# Shaping an antibody interface on nucleoid-associated protein EON80_19780

The target is the bacterial nucleoid-associated protein EON80_19780.

Target sequence: MLPNIPGLGNLQKQVQKMQEDMARVQTELDNDRIETAAGGGMVKITTNGKGEVLQVVIAPEVVDPEDVEMLQDLIMTAMREANQKAEAHKTEKMNGAMPPGMMGALPKGLF

Starting antibody Fv, with heavy (H:) and light (L:) chains each numbered sequentially: VH: QVQLVQSGAEVRKPGASVKVSCKASGDTFNSNAFSWVRQAPGQGLEWMGGIVLITDAANYAQAFQGRVTITANESTSTAYMELSSLRSEDTAIYYCARPKPGLFSFAYWGAGTLVTVSS VL: DIQMTQSPSTLSASIGDRVTITCRASEGRKKRLAWYQQKPGKAPKLLIYKASNLQSGAPSRFSGSGSGTDFTLTISSLQPDDFATYYCQQSNYFPYTFGGGTKLEIK

The two are predicted to dock like this:
């Protein structure tokens, strides 16, 4: 039971709203789909808004047993870019959900 | 066995657009990539861009970004290249080309489509 | 983008000569390089892939060598059918770029 202190009720409402907004953002991030491609489209990675990898598609043209390093490089490039896109997407969603005056106060990667 | 059949020659005025088609037939119906390579008179080969069907991804050389659009119709095995805001220096033969699995090199080429841009 | 420098730009040679054409990439560590032959009014034709592999149907007098940044196309004994323009192309790094071409002419 929270104590009955003048002004505490308004603080409790702000915290509850922030918690509800953050929960909504987490659900939106789970449902978002972000596509990233490398090698002119030869490798595609799909993540959700949290950066969880949901799918990898590889064109047969880049599958060469005598040059596995090229496929590895393409996958690494696509994964690196997918991580960057997901982080930017998450930051944008979090900034839109923050109360006025709190934007920029959170460290990067806090999600 | 693999054939790439391109649309016929085109004449355009500066500022117009042109759309060239490339229909694949034979064993390449399941091939995943088309590329477009142009060659101006007396000049070398220039890669313009391409599309990969199974990733649904199109990519363009920086020199053509914003002017070229490459699309494909999987049901007809046909790729298209549209070049807008034409200039006289866009006069060239436009080739479609495709790699085969395990090989990035262009093993299959269309016969080319001459596009002439003149006032 | 990877720049491909071909040399020479024009080469005059006689039937029976041994001909060498070079191609240098601005960077790269692999052998993912192709050679194309193009005759006037025709599409390019794949000749060599992965630096040294002869494409099916290409004459055995053609050979390729090199790795990393320096590559060579060799014609061991020049024939009349070999007078054409030759292009190299790298496929190590997107976008896949062509050399400027070497026109092989009869002397």
């Amino acid at each position: 039971m929270l104590p009955n202190i003048p002004g505490l009720g308004n603080l409790q409402k702000q915290v509850q709203k922030m918690q509800e907004d953050m929960a909504r953002v987490q659900t939106e991030l789970d449902n978002d789909r972000i596509e990233t491609a490398a090698g002119g489209g030869m490798v595609k990675i799909t993540t959700n808004g949290k950066g969880e990898v949901l799918q990898v598609v590889i064109a047969p043209e880049v599958v060469d047993p005598e040059d596995v390093e090229m496929l590895q490089d393409l996958i690494m490039t696509a994964m690196r870019e997918a991580n960057q896109k997901a982080e930017a997407h998450k930051t944008e969603k979090m900034n839109g959900a923050m109360p006025p005056g709190m934007m920029g106060a959170l460290p990067k990667g806090l999600f | 066995q693999v054939q790439l059949v391109q649309s016929g020659a085109e004449v355009r005025k500066p500022g117009a657009s042109v759309k060239v088609s490339c229909k694949a037939s034979g064993d390449t119906f399941n091939s995943n990539a088309f590329s477009w390579v142009r060659q101006a008179p007396g000049q070398g080969l220039e890669w313009m861009g391409g599309i990969v069907l199974i990733t649904d991804a199109a990519n363009y050389a920086q020199a053509f970004q914003g002017r070229v659009t490459i699309t494909a119709n999987e049901s007809t095995s046909t790729a298209y290249m549209e070049l807008s805001s034409l200039r006289s220096e866009d006069t060239a033969i436009y080739y479609c080309a495709r790699p085969k699995p395990g090989l990035f090199s262009f093993a299959y080429w269309g016969a080319g489509t001459l596009v002439t841009v003149s006032s | 983008d990877i720049q491909m420098t071909q040399s020479p730009s024009t080469l005059s040679a006689s039937i029976g000569d041994r001909v060498t054409i070079t191609c240098r990439a601005s960077e790269g560590r692999k052998k993912r390089l192709a050679w194309y032959q193009q005759k006037p009014g025709k599409a390019p034709k794949l000749l060599i892939y992965k630096a040294s592999n002869l494409q099916s149907g290409a004459p055995s007098r053609f050979s390729g060598s090199g790795s990393g940044t320096d590559f060579t196309l060799t014609i061991s004994s020049l024939q009349p059918d070999d007078f054409a323009t030759y292009y190299c192309q790298q496929s190590n790094y997107f976008p896949y770029t062509f050399g400027g071409g070497t026109k092989l002419e009869i002397k």

All structures and shifts in binding described here are computed, and none has been checked by experiment.

## CDR-H2 and the target's strands

The first mutant, H:I54V, ranks about level with the starting design. Valine rests against the target's V57 and A59 just as isoleucine does, so the extra carbon seems dispensable. The starting sequence remains the working design.

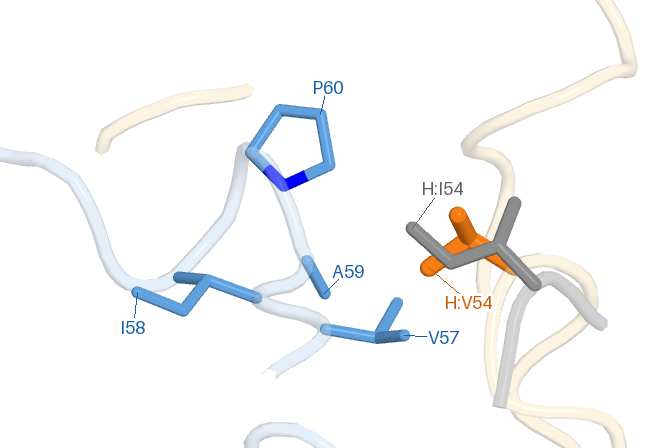
H:I54V near V57, A59 and P60, with the old side chain in gray, the new one in orange and target residues in blue. Each close-up shows one of several predicted models, with close polar atoms joined by dashes; the description keeps to bonds found in a majority of the models.

Combining H:V52W with H:I54Y has a large negative predicted effect. H:V52 normally lies against G41 and M42, beside H:I54, but this mutant cannot be placed reliably on the target. Two big aromatics may be too much for such a close fit.

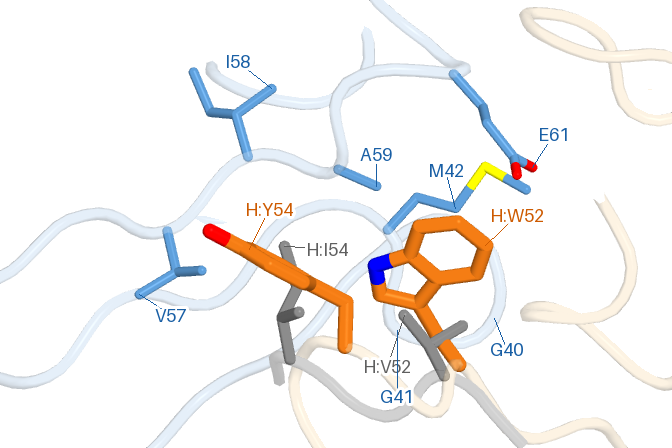
H:V52W and H:I54Y with target residues G40 to M42 and V57 to A59.

H:V52F alone comes out behind in the prediction. The ring adds G40 and A59 to valine's contacts, and L:Y96 now reaches M42. In CDR-H3, however, H:P101 loses its contact with P60 and H:G102 loses its backbone hydrogen bond to it. Extra bulk here appears to unseat the neighboring loop.

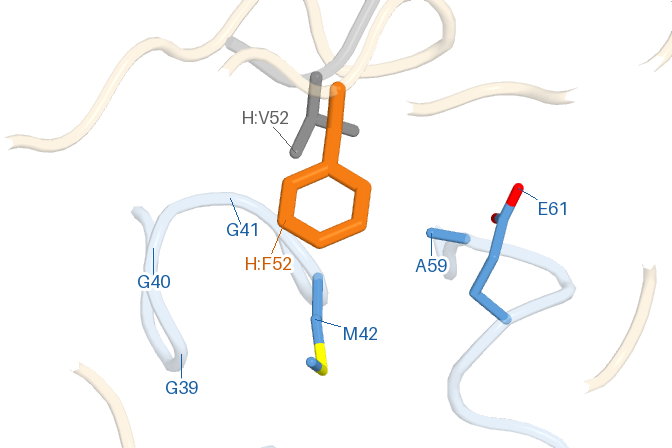
H:V52F with G40, G41, M42 and A59.

The calculation strongly disfavors H:T55I with L:K30R. H:T55 hydrogen-bonds to the G41 backbone, uses its own backbone to bond with K44, and touches V57, while L:K30 in CDR-L1 forms a salt bridge with E69. No dependable model of the new complex emerges. Losing the threonine hydroxyl is a plausible cause, though the pair cannot establish that.

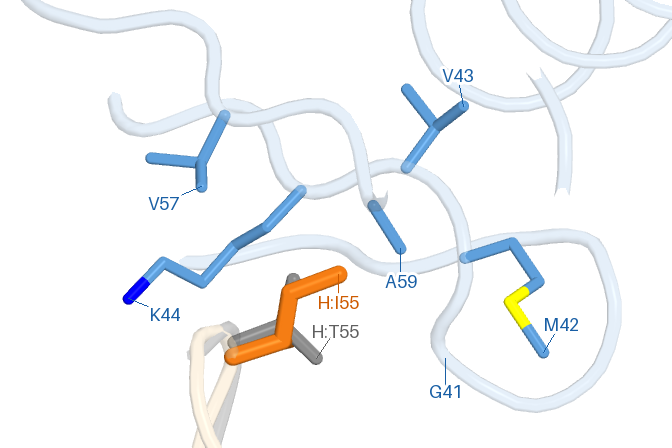
H:T55I with G41, K44 and V57.

## Around P60 and E61

H:N32S together with H:L103N comes out ahead in the prediction and becomes the working design. In CDR-H1, serine keeps the backbone hydrogen bond to E61 and adds one from its side chain, and the H:A33 backbone now bonds to E61 too. In CDR-H3, position 103 keeps its backbone bond to that same glutamate. L:K30 loses some close contact with E69. Better hydrogen bonding around E61 may explain the gain, but neither change can be credited separately.

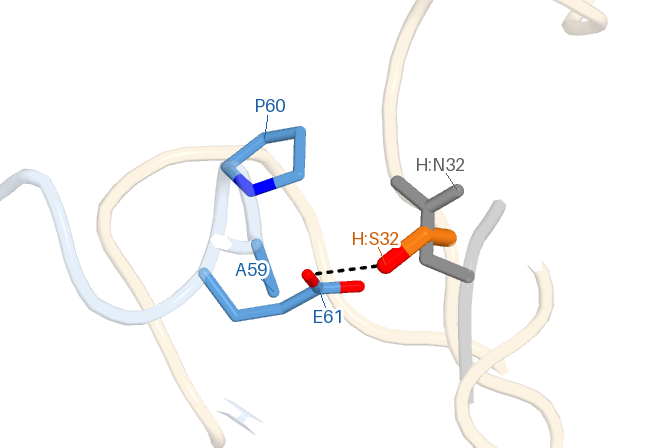
H:N32S with A59, P60 and E61.

With H:T55P and H:P101G, the design ranks far worse, and its position on the target becomes uncertain. Proline lacks the hydroxyl that bonds to G41, while glycine removes the ring that lies against P60. Stiffening one loop and loosening another could also disturb both.

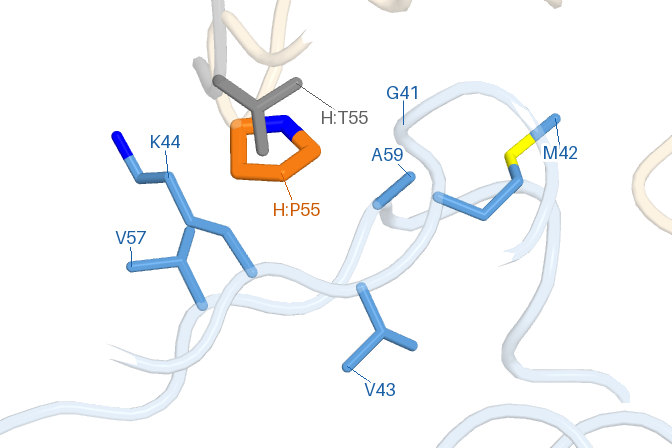
H:T55P with G41, K44 and V57.

The predicted effect of H:I54F plus H:P99N is negative. Phenylalanine keeps A59 but trades V57 for P60. Asparagine touches E61 as the CDR-H3 proline does, and L:Y96 gains a hydrogen bond to the G39 backbone. The lost V57 contact or a more flexible CDR-H3 might outweigh that addition.

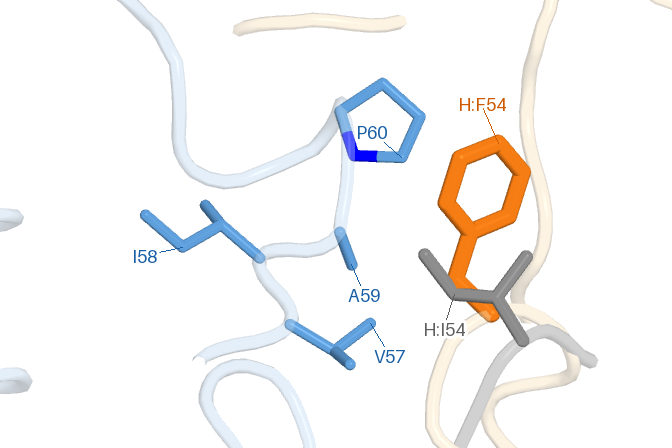
H:I54F with V57, A59 and P60.

H:A57S, in CDR-H2, leaves the ranking essentially unchanged. Both alanine and serine only graze G40 and G41, and the added hydroxyl finds no hydrogen-bonding partner on the target. The working design keeps alanine.

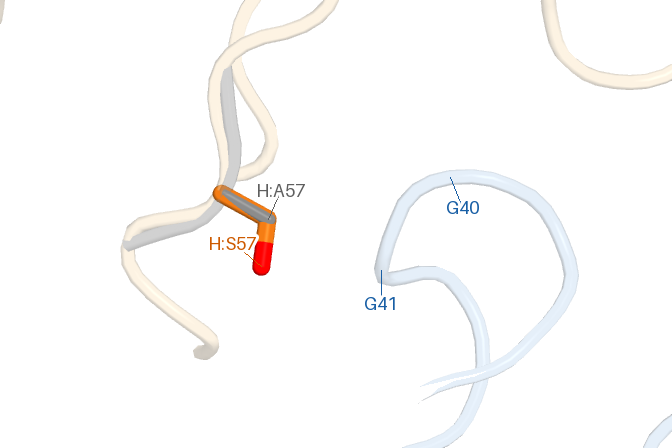
H:A57S with G40 and G41.

## CDR-H3 and its neighbors

H:F104L is favored by the calculation and joins the working design. Leucine contacts the same residues as phenylalanine: M42, E61, V62 and M70. Nearby, L:R32 settles against D67. The contacts say little about the cause, but a smaller, more flexible side chain may fit this largely hydrophobic patch better.

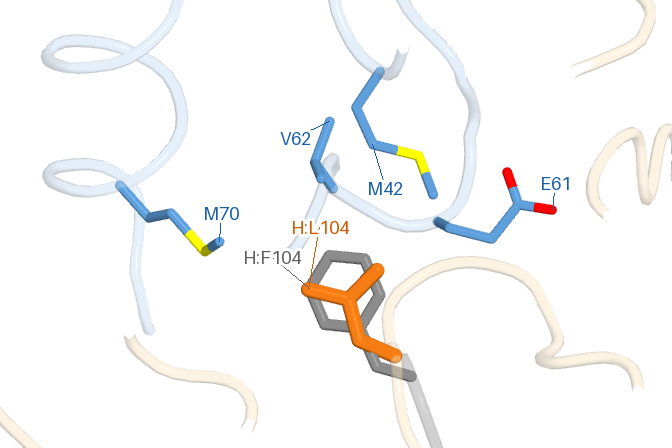
H:F104L with M42, E61, V62 and M70.

H:G102R comes out neither ahead nor behind in the prediction. The backbone hydrogen bond to P60 survives, and arginine extends along D64 and P65 without forming a salt bridge. The backbone seems to do the useful work here, and glycine stays.

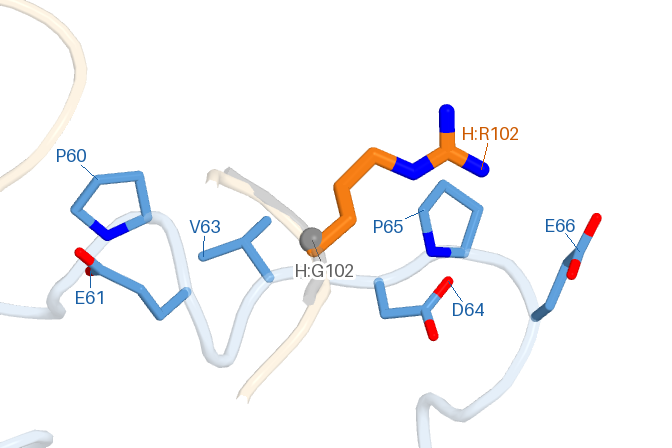
H:G102R with P60, D64 and P65.

Pairing H:V52I with H:N103F ranks worse. Isoleucine still touches G41 and M42, and phenylalanine retains the backbone bond to E61, so the contacts do not explain the drop. Crowding at 52 would agree with H:V52F, but an oily ring with no target partner at 103 could also cost something.

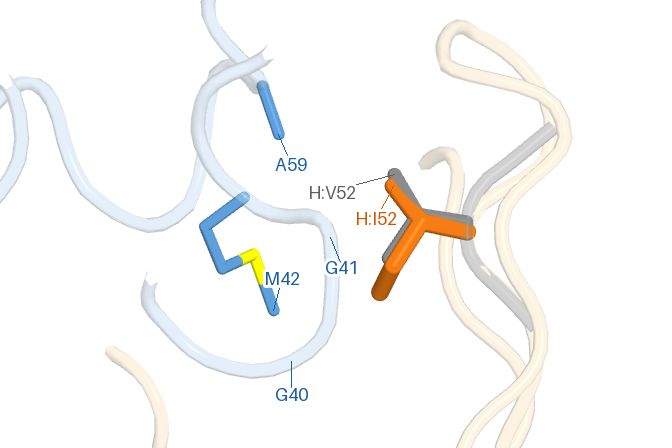
H:V52I with G40, G41, M42 and A59.

## The light chain and the glycine-rich loop

On its own, L:K30R has a roughly neutral predicted effect. Lysine bridges to D67 and E69 in the working design, whereas arginine pairs with D73. This acidic stretch seems to accept either, and lysine is retained. The result also points to H:T55I as the likelier problem in the earlier pair, although the background sequence has since changed.

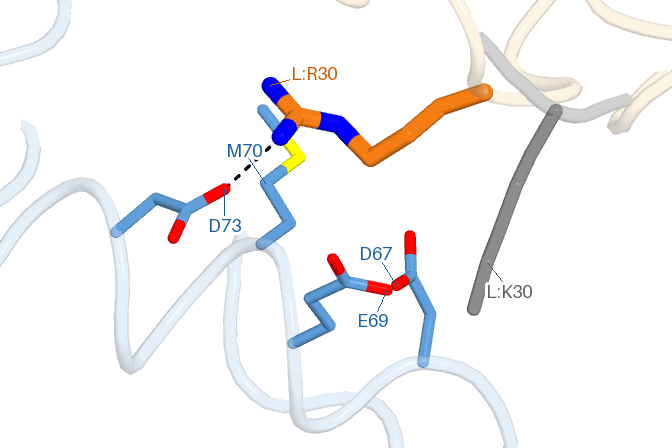
L:K30R with D67, E69 and D73.

The calculation disfavors H:S32A combined with H:V52L. Alanine only brushes E61, losing the backbone hydrogen bond that serine makes. Leucine keeps M42 but exchanges G41 for A59, and H:S31 picks up P60. Either a looser hold on E61 or a poorer fit at 52 could be responsible.

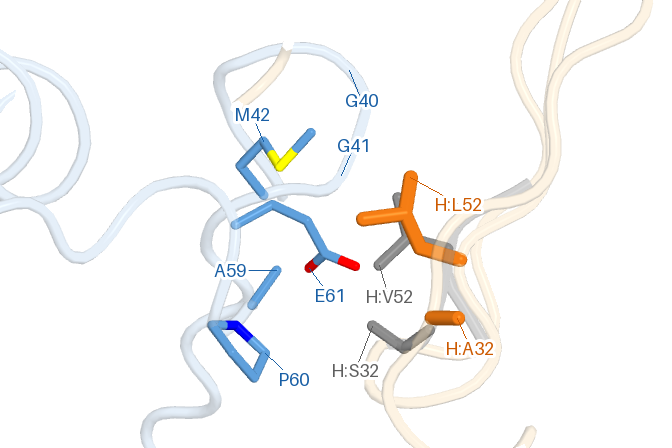
H:S32A and H:V52L with G41, M42, A59 and E61.

H:L104I with L:F94E ranks about even with the working design and is not carried forward. Isoleucine keeps E61, V62 and M70 but loses M42. In CDR-L3, glutamate touches only G40, and L:Y93 takes over the G39 contact. L:R32 loses its salt bridge to D64 and its close fit against D67. These contacts may be individually dispensable, or the two changes may offset each other.

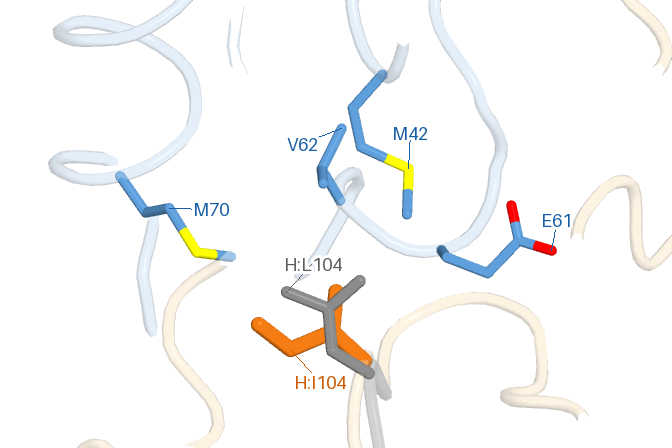
H:L104I with M42, E61, V62 and M70.

For H:N30T plus H:G102R, the predicted effect is again negligible. Position 30 in CDR-H1 sits at the fringe, skimming P60 with either side chain. Arginine once more keeps the P60 backbone bond and lies along D64 and P65, while H:L104 slips away from E61. Neither change is kept.

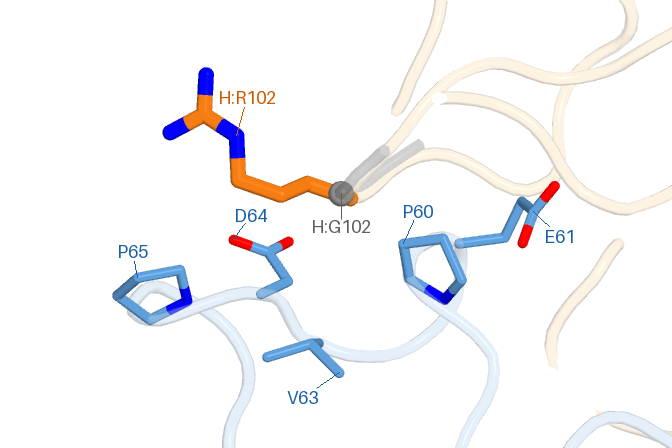
H:G102R with P60, D64 and P65.

H:T55W with H:N59T comes out behind in the prediction. Tryptophan spreads onto E35, T36 and A37, but the hydrogen bonds to G41 and K44 disappear, along with the V57 contact. Threonine at 59 still touches G40 but loses asparagine's hydrogen bond to its backbone. H:I54 gains a contact with I58. Broader contact apparently fails to make up for the lost hydrogen bonds.

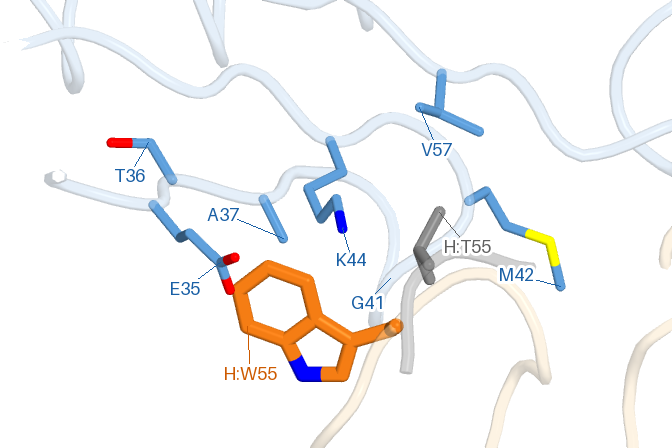
H:T55W with E35 to A37, G41 and K44.

## The whole interface

The best design carries H:N32S, H:L103N and H:F104L. It ranks far better than the start in predicted binding, and its modelled interface is moderately confident.

Final sequence: VH: QVQLVQSGAEVRKPGASVKVSCKASGDTFNSSAFSWVRQAPGQGLEWMGGIVLITDAANYAQAFQGRVTITANESTSTAYMELSSLRSEDTAIYYCARPKPGNLSFAYWGAGTLVTVSS VL: DIQMTQSPSTLSASIGDRVTITCRASEGRKKRLAWYQQKPGKAPKLLIYKASNLQSGAPSRFSGSGSGTDFTLTISSLQPDDFATYYCQQSNYFPYTFGGGTKLEIK

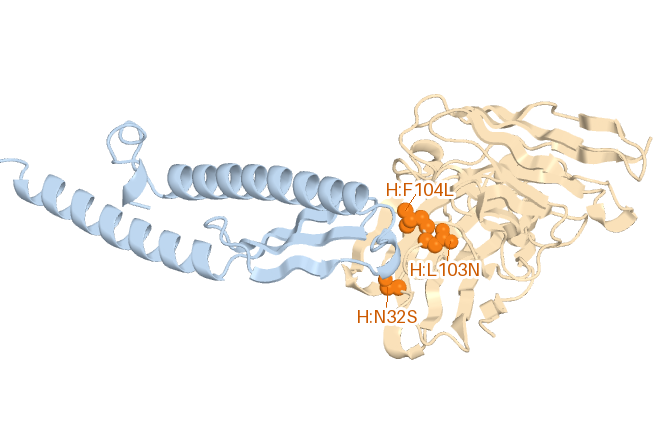
The final complex, with the target in pale blue, the antibody in pale orange and the changed side chains as orange spheres.

The predictions favor a binder that surrounds P60 and E61 with backbone hydrogen bonds, here from H:S32, H:A33, H:G102 and H:N103. Serine at 32 and asparagine at 103 are favored as a pair, and H:P99 and H:P101 lie against the same two target residues. Over M42, V62 and M70, a medium-sized aliphatic side chain at H:104 is preferred to phenylalanine.

In CDR-H2, the calculations favor compact residues: valine at H:52, isoleucine or valine at H:54, and H:T55 and H:N59 to hydrogen-bond with the backbone of the glycine-rich loop. On the light chain, positive side chains at L:29, L:30, L:32 and L:50 meet the acidic D64, E66, D67 and E69, though only a lysine-to-arginine swap was tested among them.

The main things to avoid are extra bulk at H:52, aromatics at H:54 and the loss of H:T55. Every mutant with such a change ranks worse, although only H:V52F was tested alone. The changes tried at H:30, H:57 and H:102 are tolerated but bring no predicted gain.